The surface this nanobody covered on replication protein RepA, from a Candidatus Woesearchaeota archaeon, was made of strands, neighbouring loops and a stretch of helix. It mixed hydrophobic side chains with polar and acidic ones. The structures and outcomes described here were all computed, and no affinity was measured.

The target sequence, possibly a single domain of RepA: MPEMQTSMEAVRLNPLIPAYKEKFIKDIKKEDIKLAVSGIIVSKDNGKIVIDDTTGNIPVEIETELEMNKFVRVFGVLIPYDDGFEVQGHIIQDLSELDIEKYMKVKALLQ

The starting nanobody: EVQLVESGGGVVQPGGSLRLSCVASRIDVSESVMAWYRQTPGNQRDWLATITSDGGTNYADSVKGRFTVSRDNAKNTVYLQMNSLRPEDTALYYCRDGFRQYWGQGTLVTVSS

Co-folded model of the target and the binder:
Amino acid sequence: MPEMQTSMEAVRLNPLIPAYKEKFIKDIKKEDIKLAVSGIIVSKDNGKIVIDDTTGNIPVEIETELEMNKFVRVFGVLIPYDDGFEVQGHIIQDLSELDIEKYMKVKALLQ
Amino acid sequence: EVQLVESGGGVVQPGGSLRLSCVASRIDVSESVMAWYRQTPGNQRDWLATITSDGGTNYADSVKGRFTVSRDNAKNTVYLQMNSLRPEDTALYYCRDGFRQYWGQGTLVTVSS
Repeated sequence: MPEMQTSMEAVRLNPLIPAYKEKFIKDIKKEDIKLAVSGIIVSKDNGKIVIDDTTGNIPVEIETELEMNKFVRVFGVLIPYDDGFEVQGHIIQDLSELDIEKYMKVKALLQ
Repeated sequence: EVQLVESGGGVVQPGGSLRLSCVASRIDVSESVMAWYRQTPGNQRDWLATITSDGGTNYADSVKGRFTVSRDNAKNTVYLQMNSLRPEDTALYYCRDGFRQYWGQGTLVTVSS
């Protein structure tokens, strides 16, 4: 069918990579591909971290030397599972020096 | 404007227990990521425990099984229950709100015979 084939062809024919979408964890959907999430590192183990943005938490596969409880923004690709999501992280930024309260407030307004 | 006030420190013998409290103002501890740290003179603050926004907990290996973080939303307070205390647990203990990145004054715990 054209609609179904067009959707699959867009994926297989090297579709334009969309800009990363900034998301709250609660708003992540299976259709999200490239996203950015911001939150506190609440777990760190062997190439994987978990971040918490108060709306949820999400595992991120990324190697980083950033410590527990740093406020970070991660850019990556969503990996959906049967009962959750994971991010294959590409870039991590330490945003701990920002006014985090204002950052999160602005993020909420832009959603 | 956010204040975090730690209390409950004191002098205790090895093997003893203490419960630390962190009373928060101008934030809601139930909607934040809260953590405990400790610091000895001349060293950086070491992370000990975190309680996540949904109530999950995580601990540093050095305290896992001995320390428990919890919170009481009605009192807007976070606790650190410390059991089986050792001399190396002697330190200034701090709680922290991860989203506002403030440090309080800390509460001193001394474990000595």

Residues are numbered sequentially along each chain, without an antibody numbering scheme. Each mutant carried one replacement and was compared with the working design, the best one up to that point, which at first was the starting nanobody.

The first mutant changed D to G at position 54, in CDR2. The aspartate had hydrogen-bonded to the target's N57 while sitting near the like charge of the target's D52. Predicted binding was about the same, and the aspartate stayed. Glycine only grazed D52, and the binder's S53 lost its backbone hydrogen bond to that residue. Relief from charge repulsion may have offset the lost bonds.

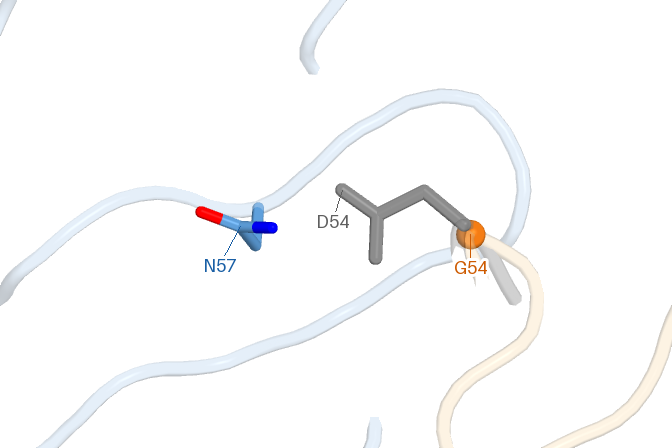
D to G at position 54 near the target's N57, with the old side chain gray, the new one orange and target residues blue. These views use one predicted model apiece and draw its polar contacts as dashes; the discussion ignores those that don't recur across predictions.

Next came T to S at position 52, where the CDR2 threonine had rested against the target's V42. This made little difference to predicted binding and was not adopted. Serine still reached V42, suggesting that the contact did not need threonine's methyl group, though the binder's Y37 stopped packing against the target's N69.

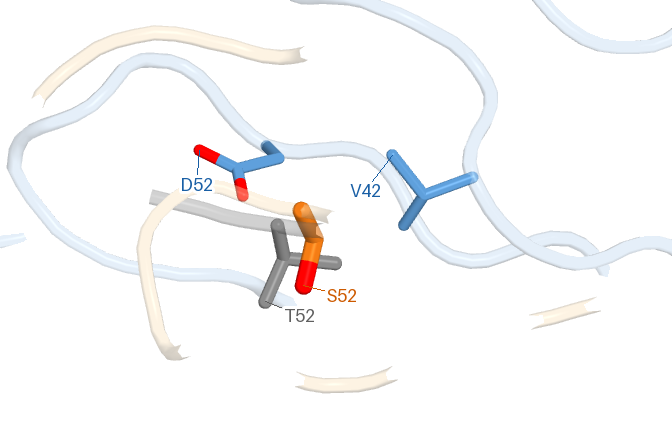
T to S at position 52, with the target's V42 and D52.

In CDR3, a mutant changed F to H at position 99. The phenylalanine had lain against the target's I40, D53, T54, F71 and I100. Predicted binding was far weaker, and the complex could not be modelled with confidence. Histidine's smaller, more polar ring was probably a poor match for this largely hydrophobic patch.

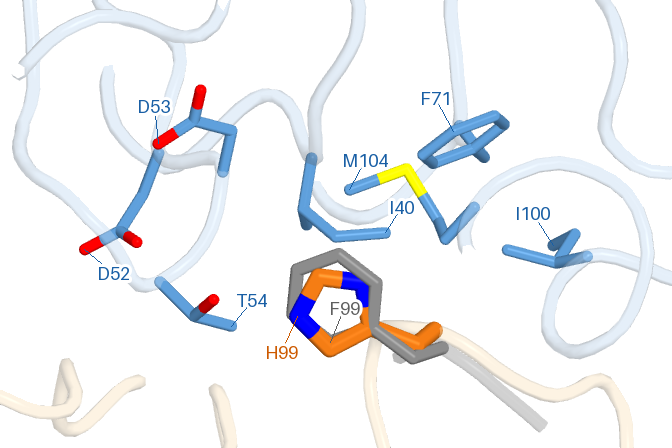
F to H at position 99, laid onto the earlier design's pose, with target residues including I40, F71 and I100.

The replacement V to P at position 33 altered a CDR1 residue that had touched the target's I40, V42 and D52. It was expected to hurt badly. No reliable binding arrangement emerged, but proline restricts the backbone and has no amide hydrogen, so it may have distorted the loop as well as removing valine's fit.

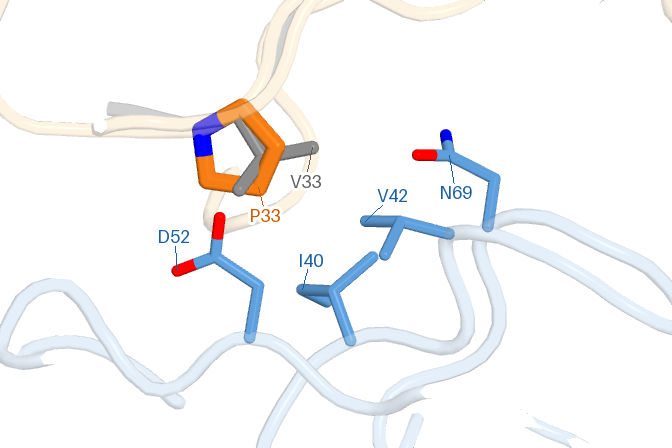
V to P at position 33, with the target's I40, V42, D52 and N69.

Back in CDR2, the replacement was S to Y at position 53. Serine had hydrogen-bonded to the target's D52 through both backbone and side chain, and had packed against the target's T54. Predicted binding fell sharply, leaving the nanobody's placement uncertain. A bulky, rigid ring may have been hard to fit where a small hydroxyl had met the aspartate.

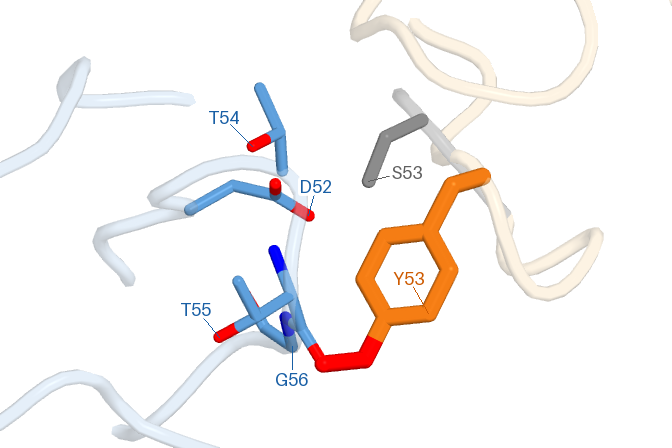
S to Y at position 53, with the target's D52, T54, T55 and G56.

The same serine, with its bonds to the target's D52, was then changed from S to R at position 53. Predicted binding held roughly steady, so serine remained. Arginine bonded to the backbone of the target's T54 instead. Elsewhere, the binder's N58 gained a hydrogen bond to the target's S43 and contact with M68, while the binder's T50 left V42 and its D54 lost the bond to N57. These gains and losses may have balanced.

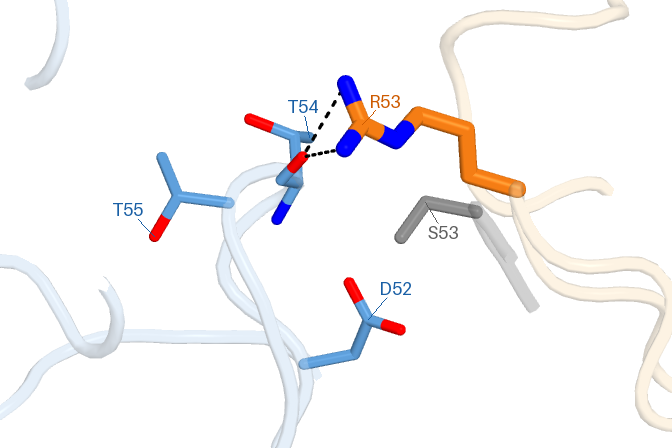
S to R at position 53, with the target's D52, T54 and T55.

Another mutant changed F to W at position 99, enlarging the ring that sat against the target's I40, D53, T54, F71 and I100. Predicted binding was weaker. Tryptophan kept all those neighbours and added the target's M104, so the contacts alone did not explain the decline. The larger ring may have fitted less comfortably.

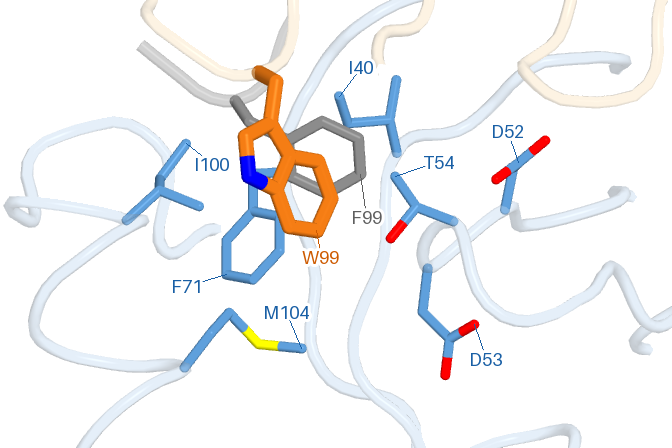
F to W at position 99, with target residues including I40, F71, I100 and M104.

One residue earlier in CDR3 came G to L at position 98. Glycine had only brushed the target's I40 and I100. Predicted binding was stronger, and this mutant became the working design. Leucine packed against the target's I40 and N69, plausibly filling space that glycine had left empty.

The surrounding contacts shifted too. The binder's W47, N58 and F99 gained contact with the target's N69, M68 and M104, respectively, while the binder's V33 lost I40 and its Y37 lost both packing and a hydrogen bond with N69.

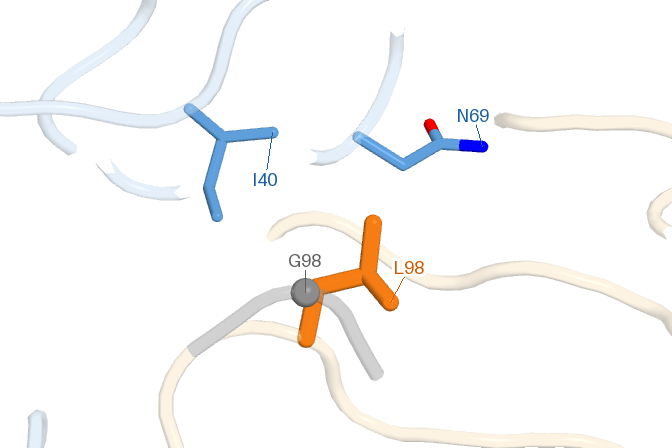
G to L at position 98, with the target's I40 and N69.

With L98 in the binder, the next replacement was N to E at position 58. This CDR2 asparagine had hydrogen-bonded to the backbone of the target's V42 and leaned on M68. The change was expected neither to help nor to hurt much, and it was set aside. Glutamate kept the M68 contact without the hydrogen bond, suggesting that the bond was dispensable.

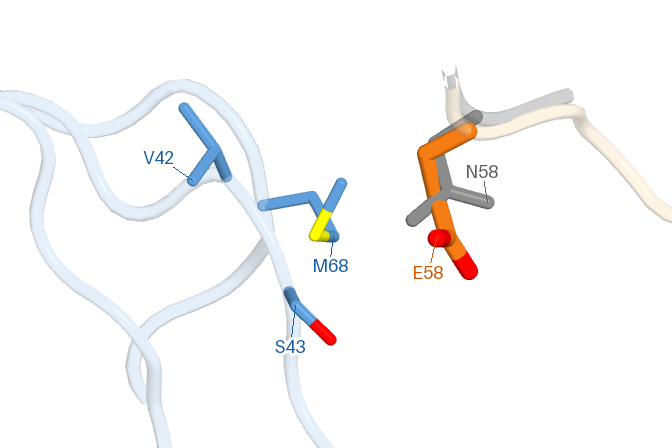
N to E at position 58, with the target's V42, S43 and M68.

Then came F to R at position 99. By now the phenylalanine touched the target's I40, D53, T54, F71, I100 and M104, and its backbone bonded to that of the target's E101. Predicted binding was much weaker. Arginine formed a hydrogen bond with T54 and a salt bridge with E101, while the binder's V33 regained I40 and its N58 lost M68. The polar contacts apparently could not make up for the ring's hydrophobic packing.

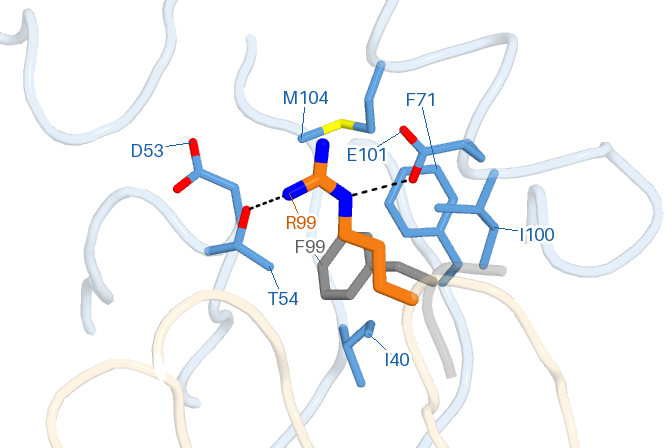
F to R at position 99, with target residues including T54, F71, I100 and E101.

A further mutant changed N to L at position 58, again replacing the residue that met the target's V42 backbone and M68. This was expected to hurt. Leucine packed against V42 but kept neither original interaction. Since glutamate had been tolerated without the hydrogen bond, the cost more likely came from losing M68 or from placing a nonpolar group at a site suited to a polar one.

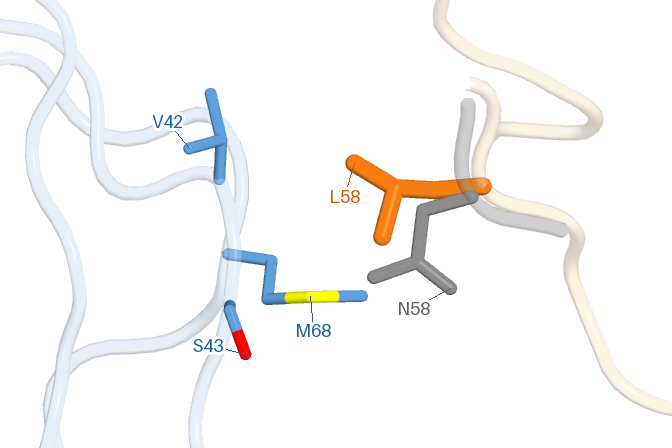
N to L at position 58, with the target's V42, S43 and M68.

In CDR1, the replacement S to R at position 32 lengthened a residue that had scarcely reached the target's T54. Predicted binding dropped steeply. Arginine found no consistent partner on the target, and the contacts offered little explanation for so large a loss. It may have disturbed the shape of the loop.

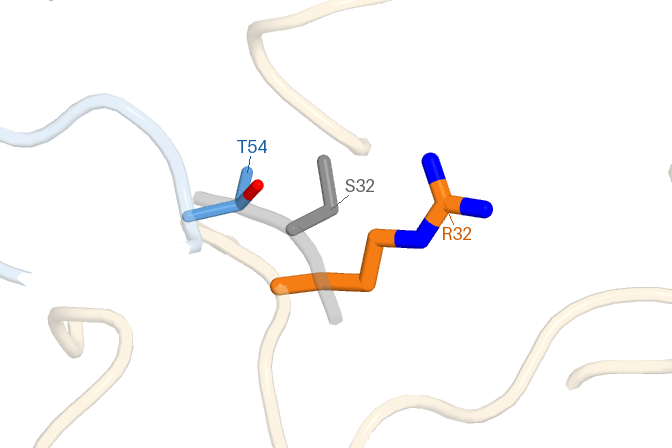
S to R at position 32, with the target's T54.

The replacement F to L at position 99 put an aliphatic side chain where the ring had spanned the target's I40, F71, I100, M104 and nearby loop. Predicted binding weakened. Of those neighbours, leucine held only I100, and the binder's N58 lost M68. The binder's Y37 and S53 gained hydrogen bonds to the target's N69 and T54 backbone, and its T52 reached D52. Leucine probably had suitable chemistry but too little reach to cover the patch.

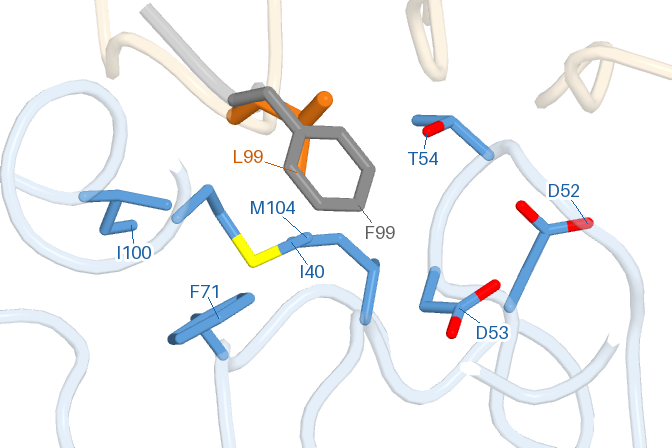
F to L at position 99, with target residues including I40, F71, I100 and M104.

Next was S to K at position 53, replacing the serine that bonded to the target's D52 and touched T54. The result was far weaker predicted binding. Lysine bonded to the T54 backbone and gave up the bonds to D52, while the binder's D54 no longer sat near that like charge. Arginine had made the same backbone bond at little cost, though before the binder gained L98. The contacts did not explain the difference.

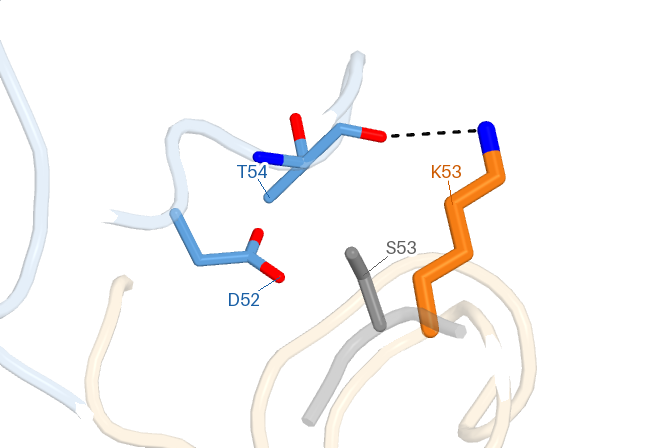
S to K at position 53, with the target's D52 and T54.

Another CDR1 mutant changed E to L at position 31, where glutamate had made only glancing contact with the target's T54. This was expected to help, and it joined L98 in the working design. Leucine was just as marginal a contact, so new packing did not account for the gain. Removing a negative charge near the target's acidic D52 and D53 was one possible reason.

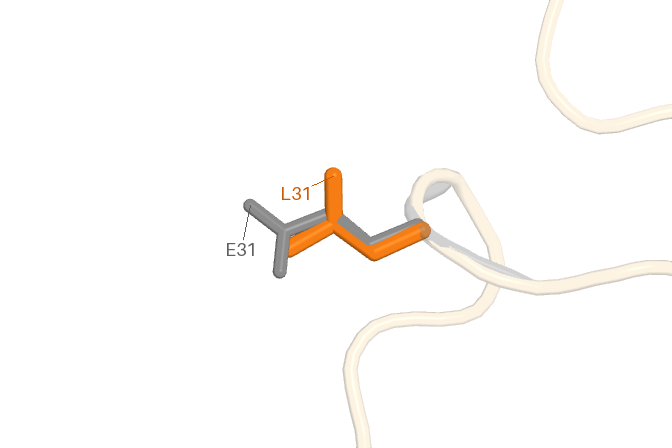
E to L at position 31, with no target residue close enough to be drawn.

Beside it came S to T at position 32, at the serine that skimmed the target's T54. Predicted binding was essentially unchanged, and serine was retained. Threonine made the same faint contact. Its small size may explain why it was tolerated where arginine had not been.

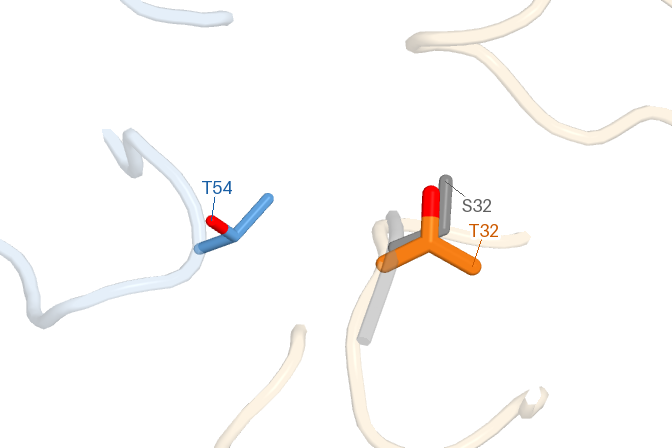
S to T at position 32, with the target's T54.

A mutant then changed F to S at position 99, replacing the ring that contacted the target's I40, D53, T54, F71, I100 and M104. Predicted binding suffered heavily, and no dependable model of the complex resulted. A short polar side chain presumably left the hydrophobic patch uncovered, in keeping with the large losses from histidine and arginine.

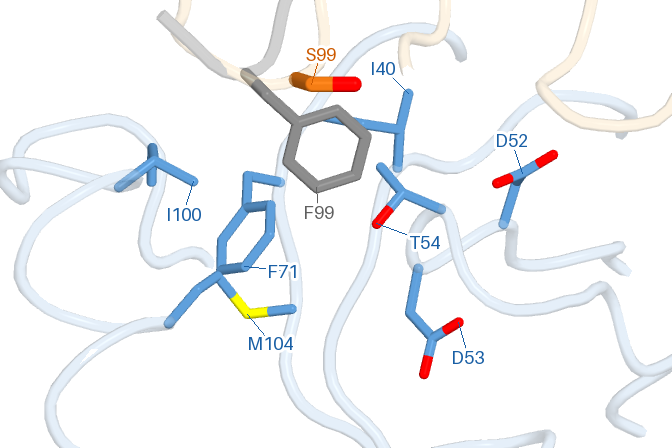
F to S at position 99, with target residues including I40, F71, I100 and M104.

Further along CDR3 came Q to M at position 101. The glutamine had hydrogen-bonded to the backbone of the target's S96, L98 and I100, and had also packed against I100. The replacement was expected to hurt. Methionine only grazed the target's D99. Although similar in length to glutamine, it lacks the side-chain amide, which probably explained the loss of those bonds.

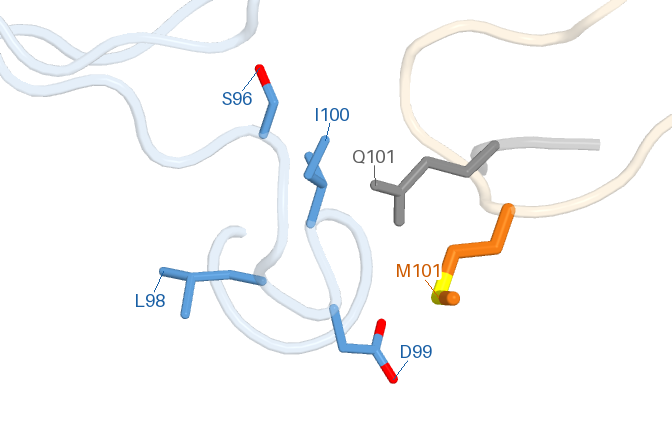
Q to M at position 101, with the target's S96, L98, D99 and I100.

The replacement T to S at position 52 was then tried again, now in a binder carrying L31 and L98, with threonine still against the target's V42. This time predicted binding was stronger, and the serine was kept. It packed against V42 as before, so its contacts did not reveal why. The different outcome suggested that its value depended on the replacements made in between.

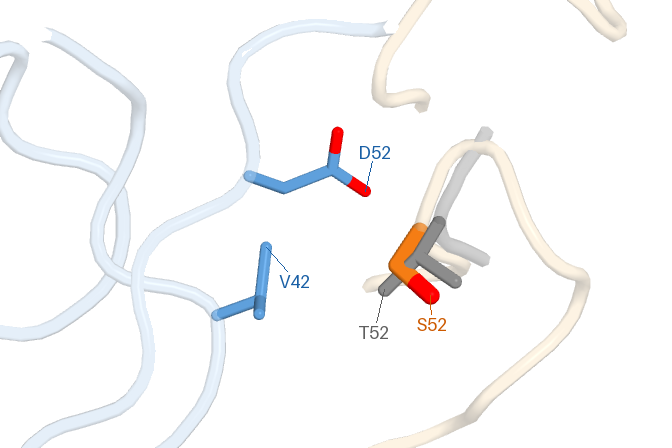
T to S at position 52 in the binder carrying L31 and L98, with the target's V42 and D52.

That mutant was the best design overall, combining E to L at position 31, T to S at position 52 and G to L at position 98. Its interface was modelled with confidence, and its predicted binding was far stronger than that of the starting nanobody.

The final sequence: EVQLVESGGGVVQPGGSLRLSCVASRIDVSLSVMAWYRQTPGNQRDWLATISSDGGTNYADSVKGRFTVSRDNAKNTVYLQMNSLRPEDTALYYCRDLFRQYWGQGTLVTVSS

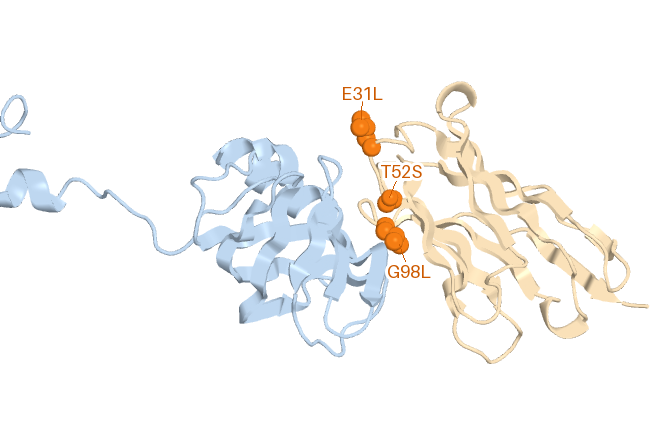
The whole final complex, with the target pale blue, the binder pale orange and the side chains that differ from the start as orange spheres.

Against this target, the predictions favored a CDR3 that combined hydrophobic packing with well-placed polar groups. Phenylalanine at binder position 99 covered the target's I40, F71, I100 and M104 best: tryptophan and leucine fell short, and polar or charged replacements fared far worse. Leucine at binder position 98 added packing on I40 and N69, and glutamine at 101 supplied an amide for the target's backbone. The binder's R100 formed a salt bridge with the target's E101, though it was never varied.

Outside CDR3, the predictions favored valine over proline at binder position 33, serine at 53 to meet the target's D52, and a polar residue at 58 that kept contact with M68. They also favored a small side chain at 32, leucine over glutamate at 31 and, with both new leucines present, serine at 52. Tyrosine or lysine at 53 and arginine at 32 were replacements to avoid. Despite the acidic residues on this surface, no added positive charge improved predicted binding.